Scientist: The target is a DUF4476 domain-containing protein from Digenea, possibly just one domain of it: MTKIPLNDTEFEYLRTTLISESTSVSDKFDKLYYSKGYLTGRQAAAILACYKTAPERVRVIKALQKRLCRMTCAEAIEILNILQSTNYDRLFALDCIKHTLVDHETTDGIEYILKAFVYETDKLKALQILSTVMF

The starting nanobody, numbered sequentially along the chain, is: QVQLQESGGGLVQAGGSLRLSCAASGSSFSRSLMDWDRQAPGKQRELVATIMANGFTLYADSVKGRFTISRDNAKNTVYLQMNSLKPEDTAVYYCNAFYRTSSGENLSYWGQGTQVTVSS

A model of the two together, with the target as the first chain:
């Protein structure tokens, strides 16, 4: 089944609702939870940027994981990088989005994902996550 | 369930070569991520090399250019070719298989280990 992402008008409405300075963090999550539609990887990264802290961004990724369109590993690394947090949080995010990655078995796709991680042990964990995508 | 059996360890002079084998039993080998780890006395176990089901490899910096991991899915076997061996490579080498079941459980299996000793 092909997921069709929000068009530019629909997405901009959601995004501007979330960036209003009068909107509390609690209200931002309520608006996100009740919003409808699917998001591209780039749209999801933009939504993450509407939240200020790593715990908030991790919560957003968990909330969005069923609403993500298929994407490339190159698009996914934008999501991982916007967390600006620990490698643990990036591994959690990778696990949430892994089933969207159309090129997760290609050398180039895997190398894009590994760029989000510095240490060999975290790279191994990322490879373990990618190996859990089942066909 | 997977059972792993390492072989090919032994005593070798520095500069020499060894080839380790890890034979796996069980139907999940072709889907498994396989790695070699090592543990020297008094040290923590450390990653040496990893190979994914699709052939993608990752090496520890300390062994890059000297060690090569490979797999033969028809024989359910993973190999570690170790060249230009150094005394620092002395350790027990363990094979590991990692995979996720259809029910979503992550499983990791270790072999019993094989001793590699590199004399100066």
């Amino acid at each position: 089944m092909t997921k069709i992402p929000l068009n530019d008008t629909e997405f901009e409405y959601l995004r501007t609702t979330l960036i209003s300075e009068s909107t509390s963090v609690s209200d931002k999550f309520d608006k996100l939870y009740y919003s409808k539609g699917y998001l591209t990887g780039r749209q999801a990264a933009a939504i993450l940027a509407c939240y200020k802290t790593a715990p908030e961004r991790v919560r957003v990724i968990k909330a969005l994981q069923k609403r993500l369109c298929r994407m490339t590993c190159a698009e996914a690394i934008e999501i991982l990088n916007i967390l600006q947090s620990t490698n643990y949080d990036r591994l959690f995010a990778l696990d949430c989005i892994k089933h969207t990655l159309v090129d997760h078995e290609t050398t180039d796709g895997i190398e894009y994902i590994l760029k989000a991680f510095v240490y060999e042990t975290d790279k191994l964990k990322a490879l373990q996550i990618l190996s859990t995508v089942m066909f | 369930q997977v059972q792993l059996q390492e072989s090919g360890g032994g005593l070798v002079q520095a500069g020499g070569s060894l080839r380790l084998s890890c034979a796996a039993s069980g139907s999940s080998f072709s889907r498994s991520l396989m790695d070699w780890d090592r543990q020297a006395p008094g040290k923590q176990r450390e990653l040496v090399a990893t190979i994914m089901a699709n052939g993608f490899t990752l090496y520890a910096d300390s062994v890059k250019g000297r060690f090569t991991i490979s797999r033969d899915n028809a024989k359910n076997t993973v190999y570690l070719q170790m060249n230009s061996l150094k005394p620092e490579d002395t350790a027990v080498y363990y094979c590991n298989a990692f995979y996720r079941t259809s029910s979503g459980e992550n499983l990791s299996y270790w072999g019993q280990g094989t001793q590699v000793t590199v004399s100066s």

Colleague: None of these binders has been made or tested; structures and binding effects alike are predictions.

Scientist: Do N54L, T101Y and S102R together weaken or strengthen binding?

Colleague: They weaken predicted binding sharply. N54, in CDR2, hydrogen-bonds to the backbone of the target's E105, which a leucine side chain cannot do. The binder's T101 and S102, in CDR3, have no lasting contacts. The mutant has no reliable placement, and the blame can't be divided.

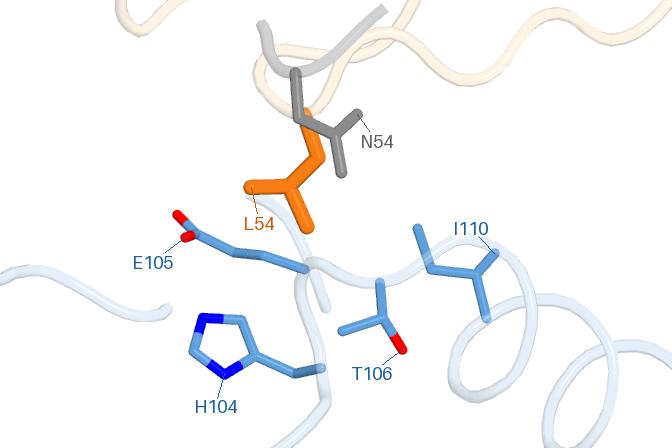
N54L, overlaid on the earlier pose, near target H104, E105, T106 and I110, with the old side chain gray, the new orange and the target blue. Dashes in these pictures mark polar contacts in a single prediction; the description keeps to bonds found in a majority of the models.

Scientist: Do L58M and F98Y give the target a stronger partner than the incumbent, our best design so far?

Colleague: No, about an equivalent one in the predictions, so we keep the starting design. In CDR2, methionine retains leucine's contacts with target K123 and L127 and adds L124. In CDR3, tyrosine still meets target Q128 but loses T132. Both substitutions are conservative.

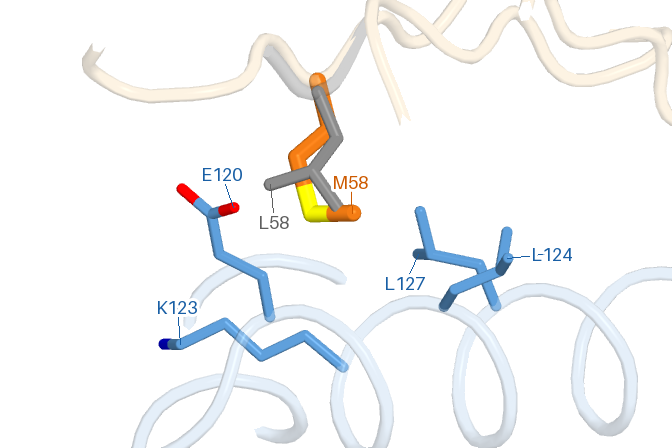
L58M with target E120, K123, L124 and L127.

Scientist: How do D35V and F56W change binding?

Colleague: They erode predicted binding. Position 35, in CDR1, only grazes target L124 either way. F56, in CDR2, lies against target T107, I110, E111, L114 and L127, and tryptophan loses E111. The larger ring may fit less well, though valine could also be responsible.

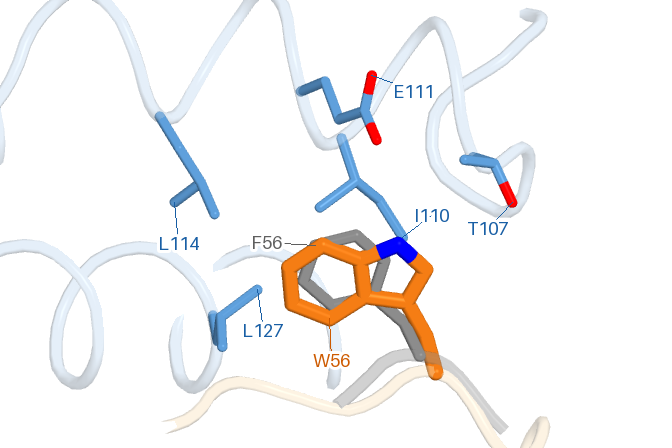
F56W with target T107, I110, E111, L114 and L127.

Scientist: True or false: the F98N mutant binds less tightly than the incumbent.

Colleague: True, far less tightly by prediction. The phenyl ring rests on target Q128 and T132. Small, polar asparagine probably can't cover that surface, and no convincing complex emerges.

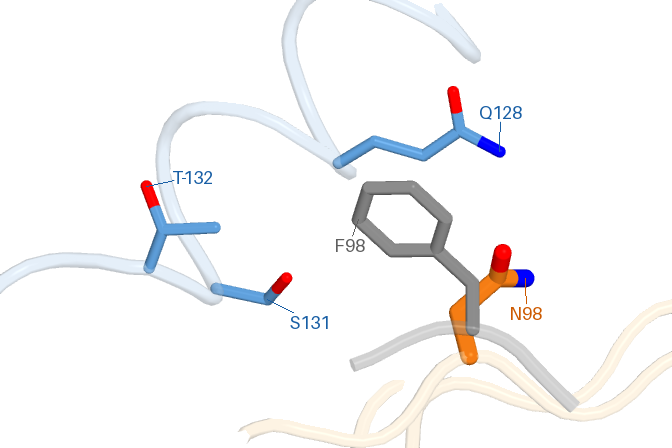
F98N with target Q128, S131 and T132.

Scientist: Should I worry about F98L?

Colleague: Yes, binding is predicted to worsen greatly, with no dependable pose. Leucine is hydrophobic too, so that property alone seems insufficient. The target's Q128 and T132 may need a broad, flat ring against them.

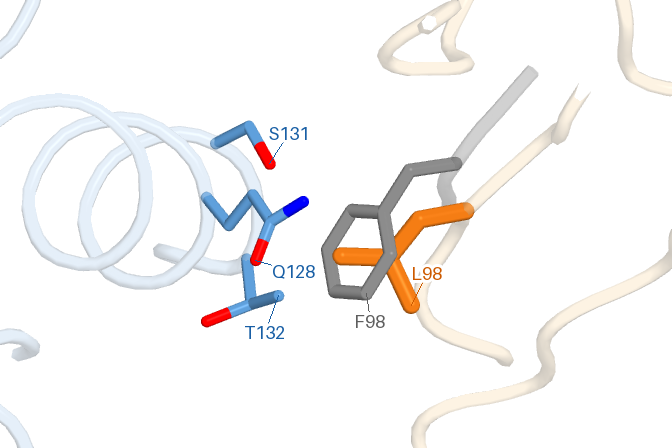
F98L with target Q128, S131 and T132.

Scientist: Do M52L, Y59G and F98Y make this a weaker binder?

Colleague: Yes, a much weaker one computationally, and its placement is uncertain. M52, in CDR2, reaches target I110, L127, L130 and S131, while the binder's Y59 just brushes target E120. Since F98Y is tolerated alongside L58M, I suspect the branched leucine or a loop loosened by glycine, but neither is isolated.

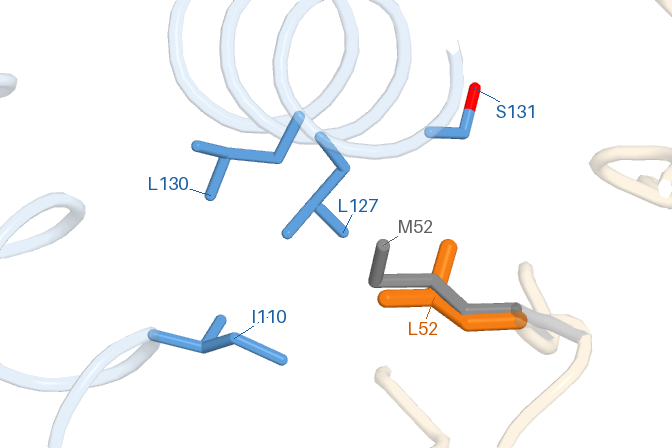
M52L, overlaid on the earlier pose, with target I110, L127, L130 and S131.

Scientist: Do T50S, F56G and F98V weaken or strengthen binding?

Colleague: They weaken it greatly in the model, leaving no trustworthy pose. T50, in CDR2, touches target L124, and serine lacks its methyl group. The other two mutations remove the rings that cover the target around I110 and Q128. All three shrink contacting side chains, so lost packing is the likely cause.

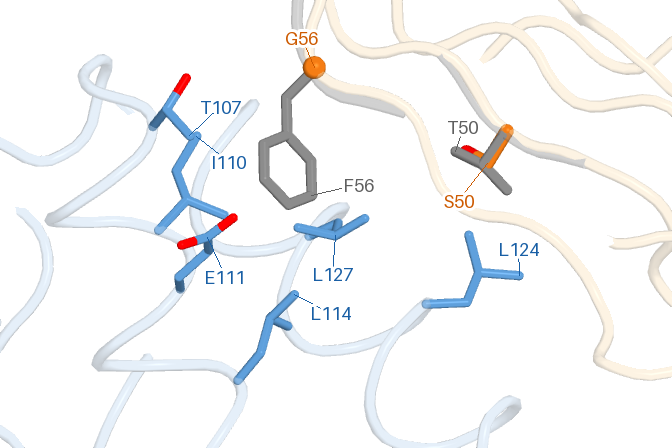
F56G and T50S, overlaid on the earlier pose, with target T107, I110, E111, L114, L124 and L127.

Scientist: Does F56Y give the target a stronger partner?

Colleague: Yes, a stronger predicted partner, and it becomes the incumbent. The ring still meets target T107, I110, E111, L114 and L127, so the contacts alone don't explain the gain. Plausibly the added hydroxyl suits the polar edge of this hydrophobic patch, near E111.

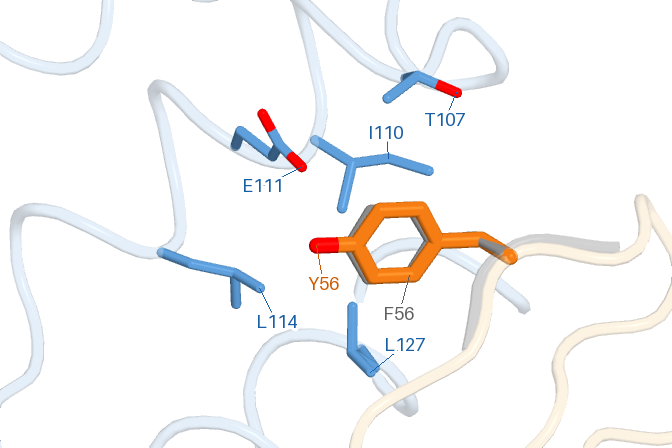
F56Y with target T107, I110, E111, L114 and L127.

Scientist: With Y56 in place, how does M52Q change binding?

Colleague: It erodes predicted binding severely. Methionine touches target I110, L127 and S131. Glutamine keeps only L127, adding a hydrogen bond to its backbone. That bond apparently can't repay the lost packing and the cost of putting an amide in hydrophobic surroundings.

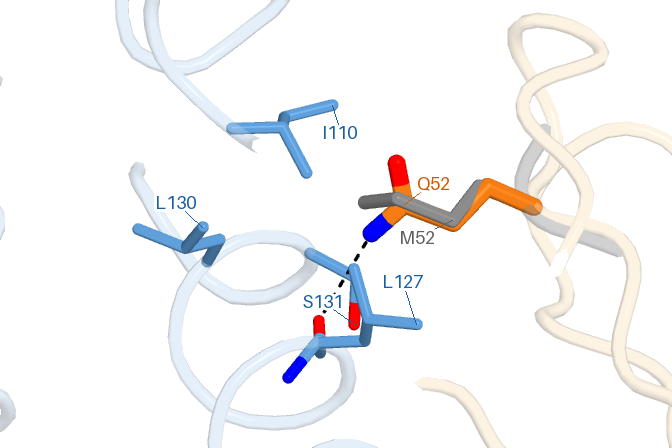
M52Q with target I110, L127, L130 and S131.

Scientist: True or false: the F98S mutant binds less tightly than the incumbent.

Colleague: True, it's expected to bind far less tightly, and it finds no convincing pose. Serine presumably leaves target Q128 and T132 uncovered, again suggesting a need for the ring.

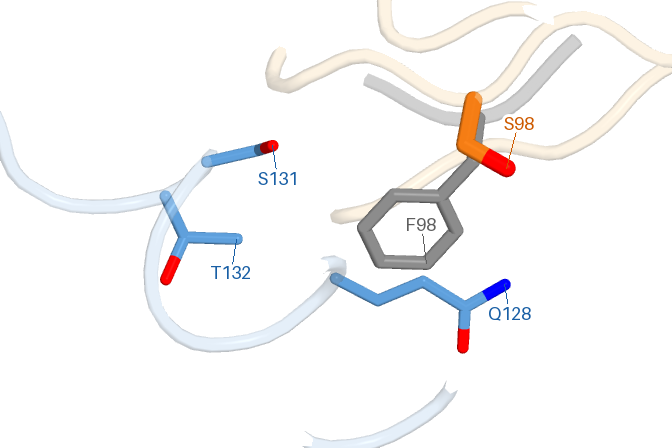
F98S with target Q128, S131 and T132.

Scientist: Should I worry about Y56F, L58Q and F98I together?

Colleague: Yes, predicted binding falls steeply and the placement becomes unreliable. The mutant gives up the helpful hydroxyl at 56, makes polar the residue lying on target K123 and L127, and loses the ring at 98. Each could contribute.

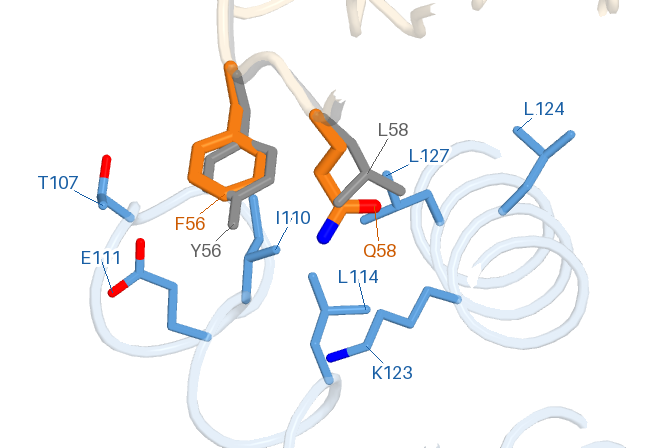
Y56F and L58Q, overlaid on the earlier pose, with target T107, I110, E111, L114, K123, L124 and L127.

Scientist: Does L33Y make this a weaker binder?

Colleague: Yes, far weaker in the predictions, with no credible pose. L33, in CDR1, sits against target L127 and Q128. A long, rigid tyrosine may be too bulky for the space beside that helix.

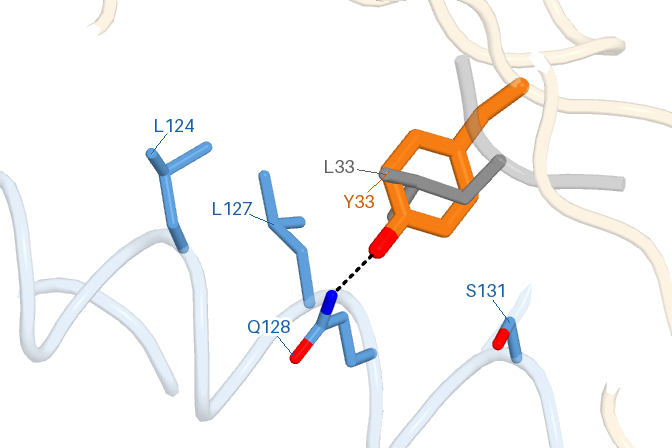
L33Y with target L124, L127, Q128 and S131.

Scientist: Do S103G and N106D weaken or strengthen binding?

Colleague: Neither; predicted binding is about steady, and the incumbent stays. Both lie in CDR3. Position 103 has no lasting contact, and 106 only skims target T132, before and after. The binder's M52 picks up target L130, with no evident benefit.

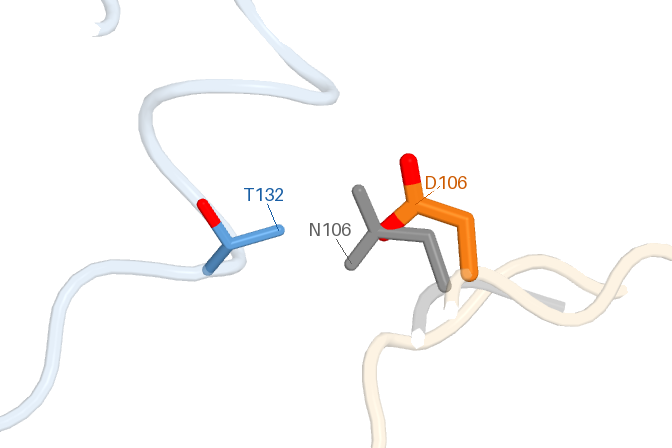
N106D with target T132.

Scientist: Does Y56H give the target a stronger partner?

Colleague: No, a much weaker one by prediction, and it can't be placed reliably. Histidine is aromatic but smaller and more polar, so it probably covers the target's I110, L114 and L127 poorly.

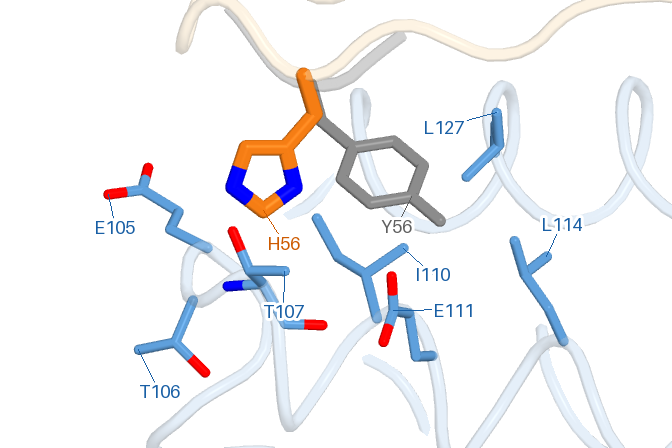
Y56H, overlaid on the earlier pose, with target E105, T106, T107, I110, E111, L114 and L127.

Scientist: How do D35S and T57E change binding?

Colleague: They boost predicted binding, and both join Y56 in the new incumbent. The contacts say little about why. Position 35 still only grazes target L124, and 57, in CDR2, makes no lasting contact. The binder's M52 gains target L130, but that also happens in the neutral S103G and N106D mutant. Removing a charge beside L124 might help, although the earlier mutant containing D35V does so and fares worse.

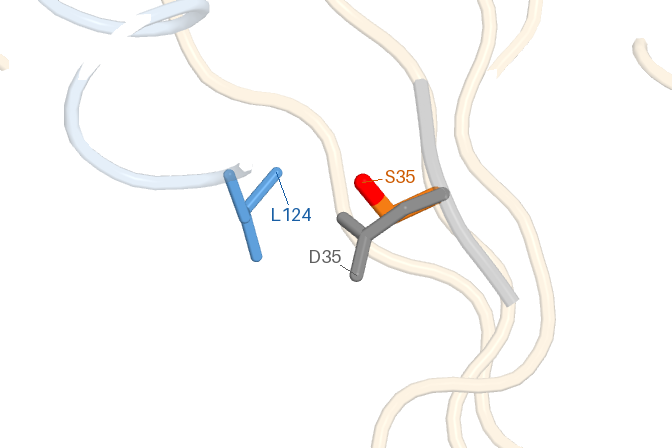
D35S with target L124.

Scientist: True or false: adding S35Y, R100P and S102D makes it bind less tightly.

Colleague: False; it's predicted to bind more tightly, and all three carry forward. Tyrosine makes real contact with target L124. In CDR3, proline removes a positive charge near the target's K98, keeps T132 and adds S131, while aspartate just brushes target F135. Elsewhere, the binder's L33, T50 and M52 lose target S131, L124 and L130, respectively. Better packing and less repulsion may outweigh those losses, but no single mutation can take the credit.

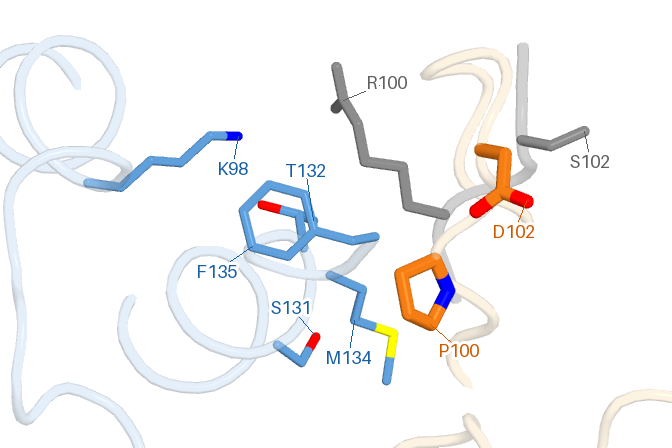
R100P and S102D with target K98, S131, T132, M134 and F135.

Scientist: Should I worry about L33F and P100Y?

Colleague: Yes, binding is predicted to worsen greatly. Phenylalanine adds target L124 to L127 and Q128. Tyrosine keeps target T132 but trades S131 for M134, which the binder's R31 loses. Crowding at 33 would fit the L33Y result, though losing proline's rigidity could matter too.

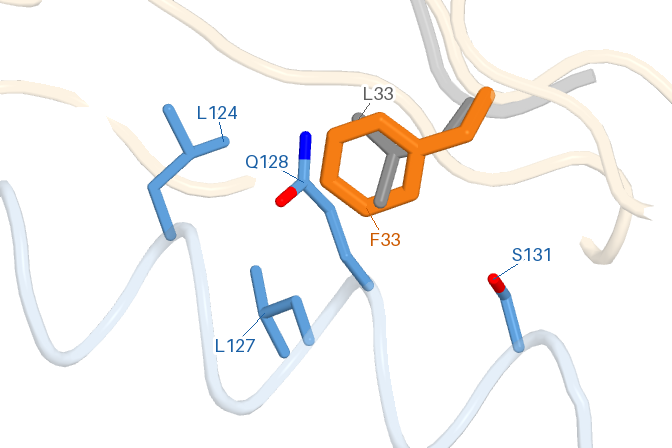
L33F with target L124, L127, Q128 and S131.

Scientist: Which design comes out best overall?

Colleague: The one carrying D35Y, F56Y, T57E, R100P and S102D relative to the start. It is predicted to bind far better, with a confidently modelled interface: QVQLQESGGGLVQAGGSLRLSCAASGSSFSRSLMYWDRQAPGKQRELVATIMANGYELYADSVKGRFTISRDNAKNTVYLQMNSLKPEDTAVYYCNAFYPTDSGENLSYWGQGTQVTVSS

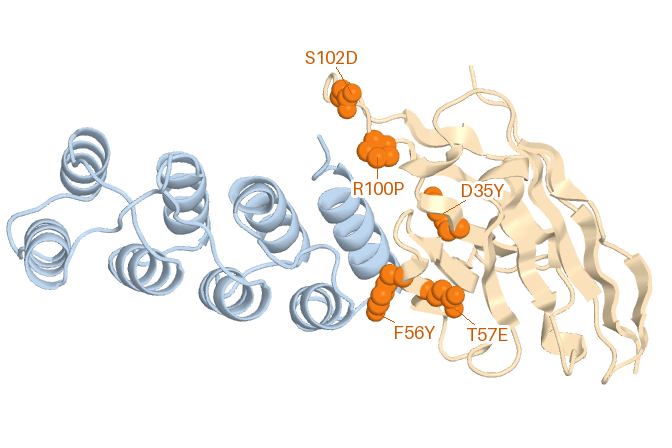
The final complex, with the target pale blue, the binder pale orange and side chains that differ from the start as orange spheres.

Scientist: So what does this target want from a binder?

Colleague: The predictions favor close packing against its helices, especially around L124 and L127. On the binder, they prefer tyrosine at 56, which covers target I110, L114 and L127 and hydrogen-bonds to E111 in the final model. They also favor flexible, nonpolar methionine at 52, compact leucine at 33, leucine or perhaps methionine at 58, and a ring at 98 against target Q128 and T132. Phenylalanine serves there, and tyrosine seems tolerated.

The binder's Y35 on target L124 and P100 on target S131 and T132 are favored as part of a group. Around them, the binder's N54 and framework D61 hydrogen-bond to target E105 and E120, framework L47 meets target E120 and L124, and R31 touches target M134.

The predictions argue against nonaromatic residues at 98, histidine at 56, glutamine at 52 and aromatic bulk at 33. More tentatively, they discourage tryptophan at 56 and a positive charge at 100, near the target's K98.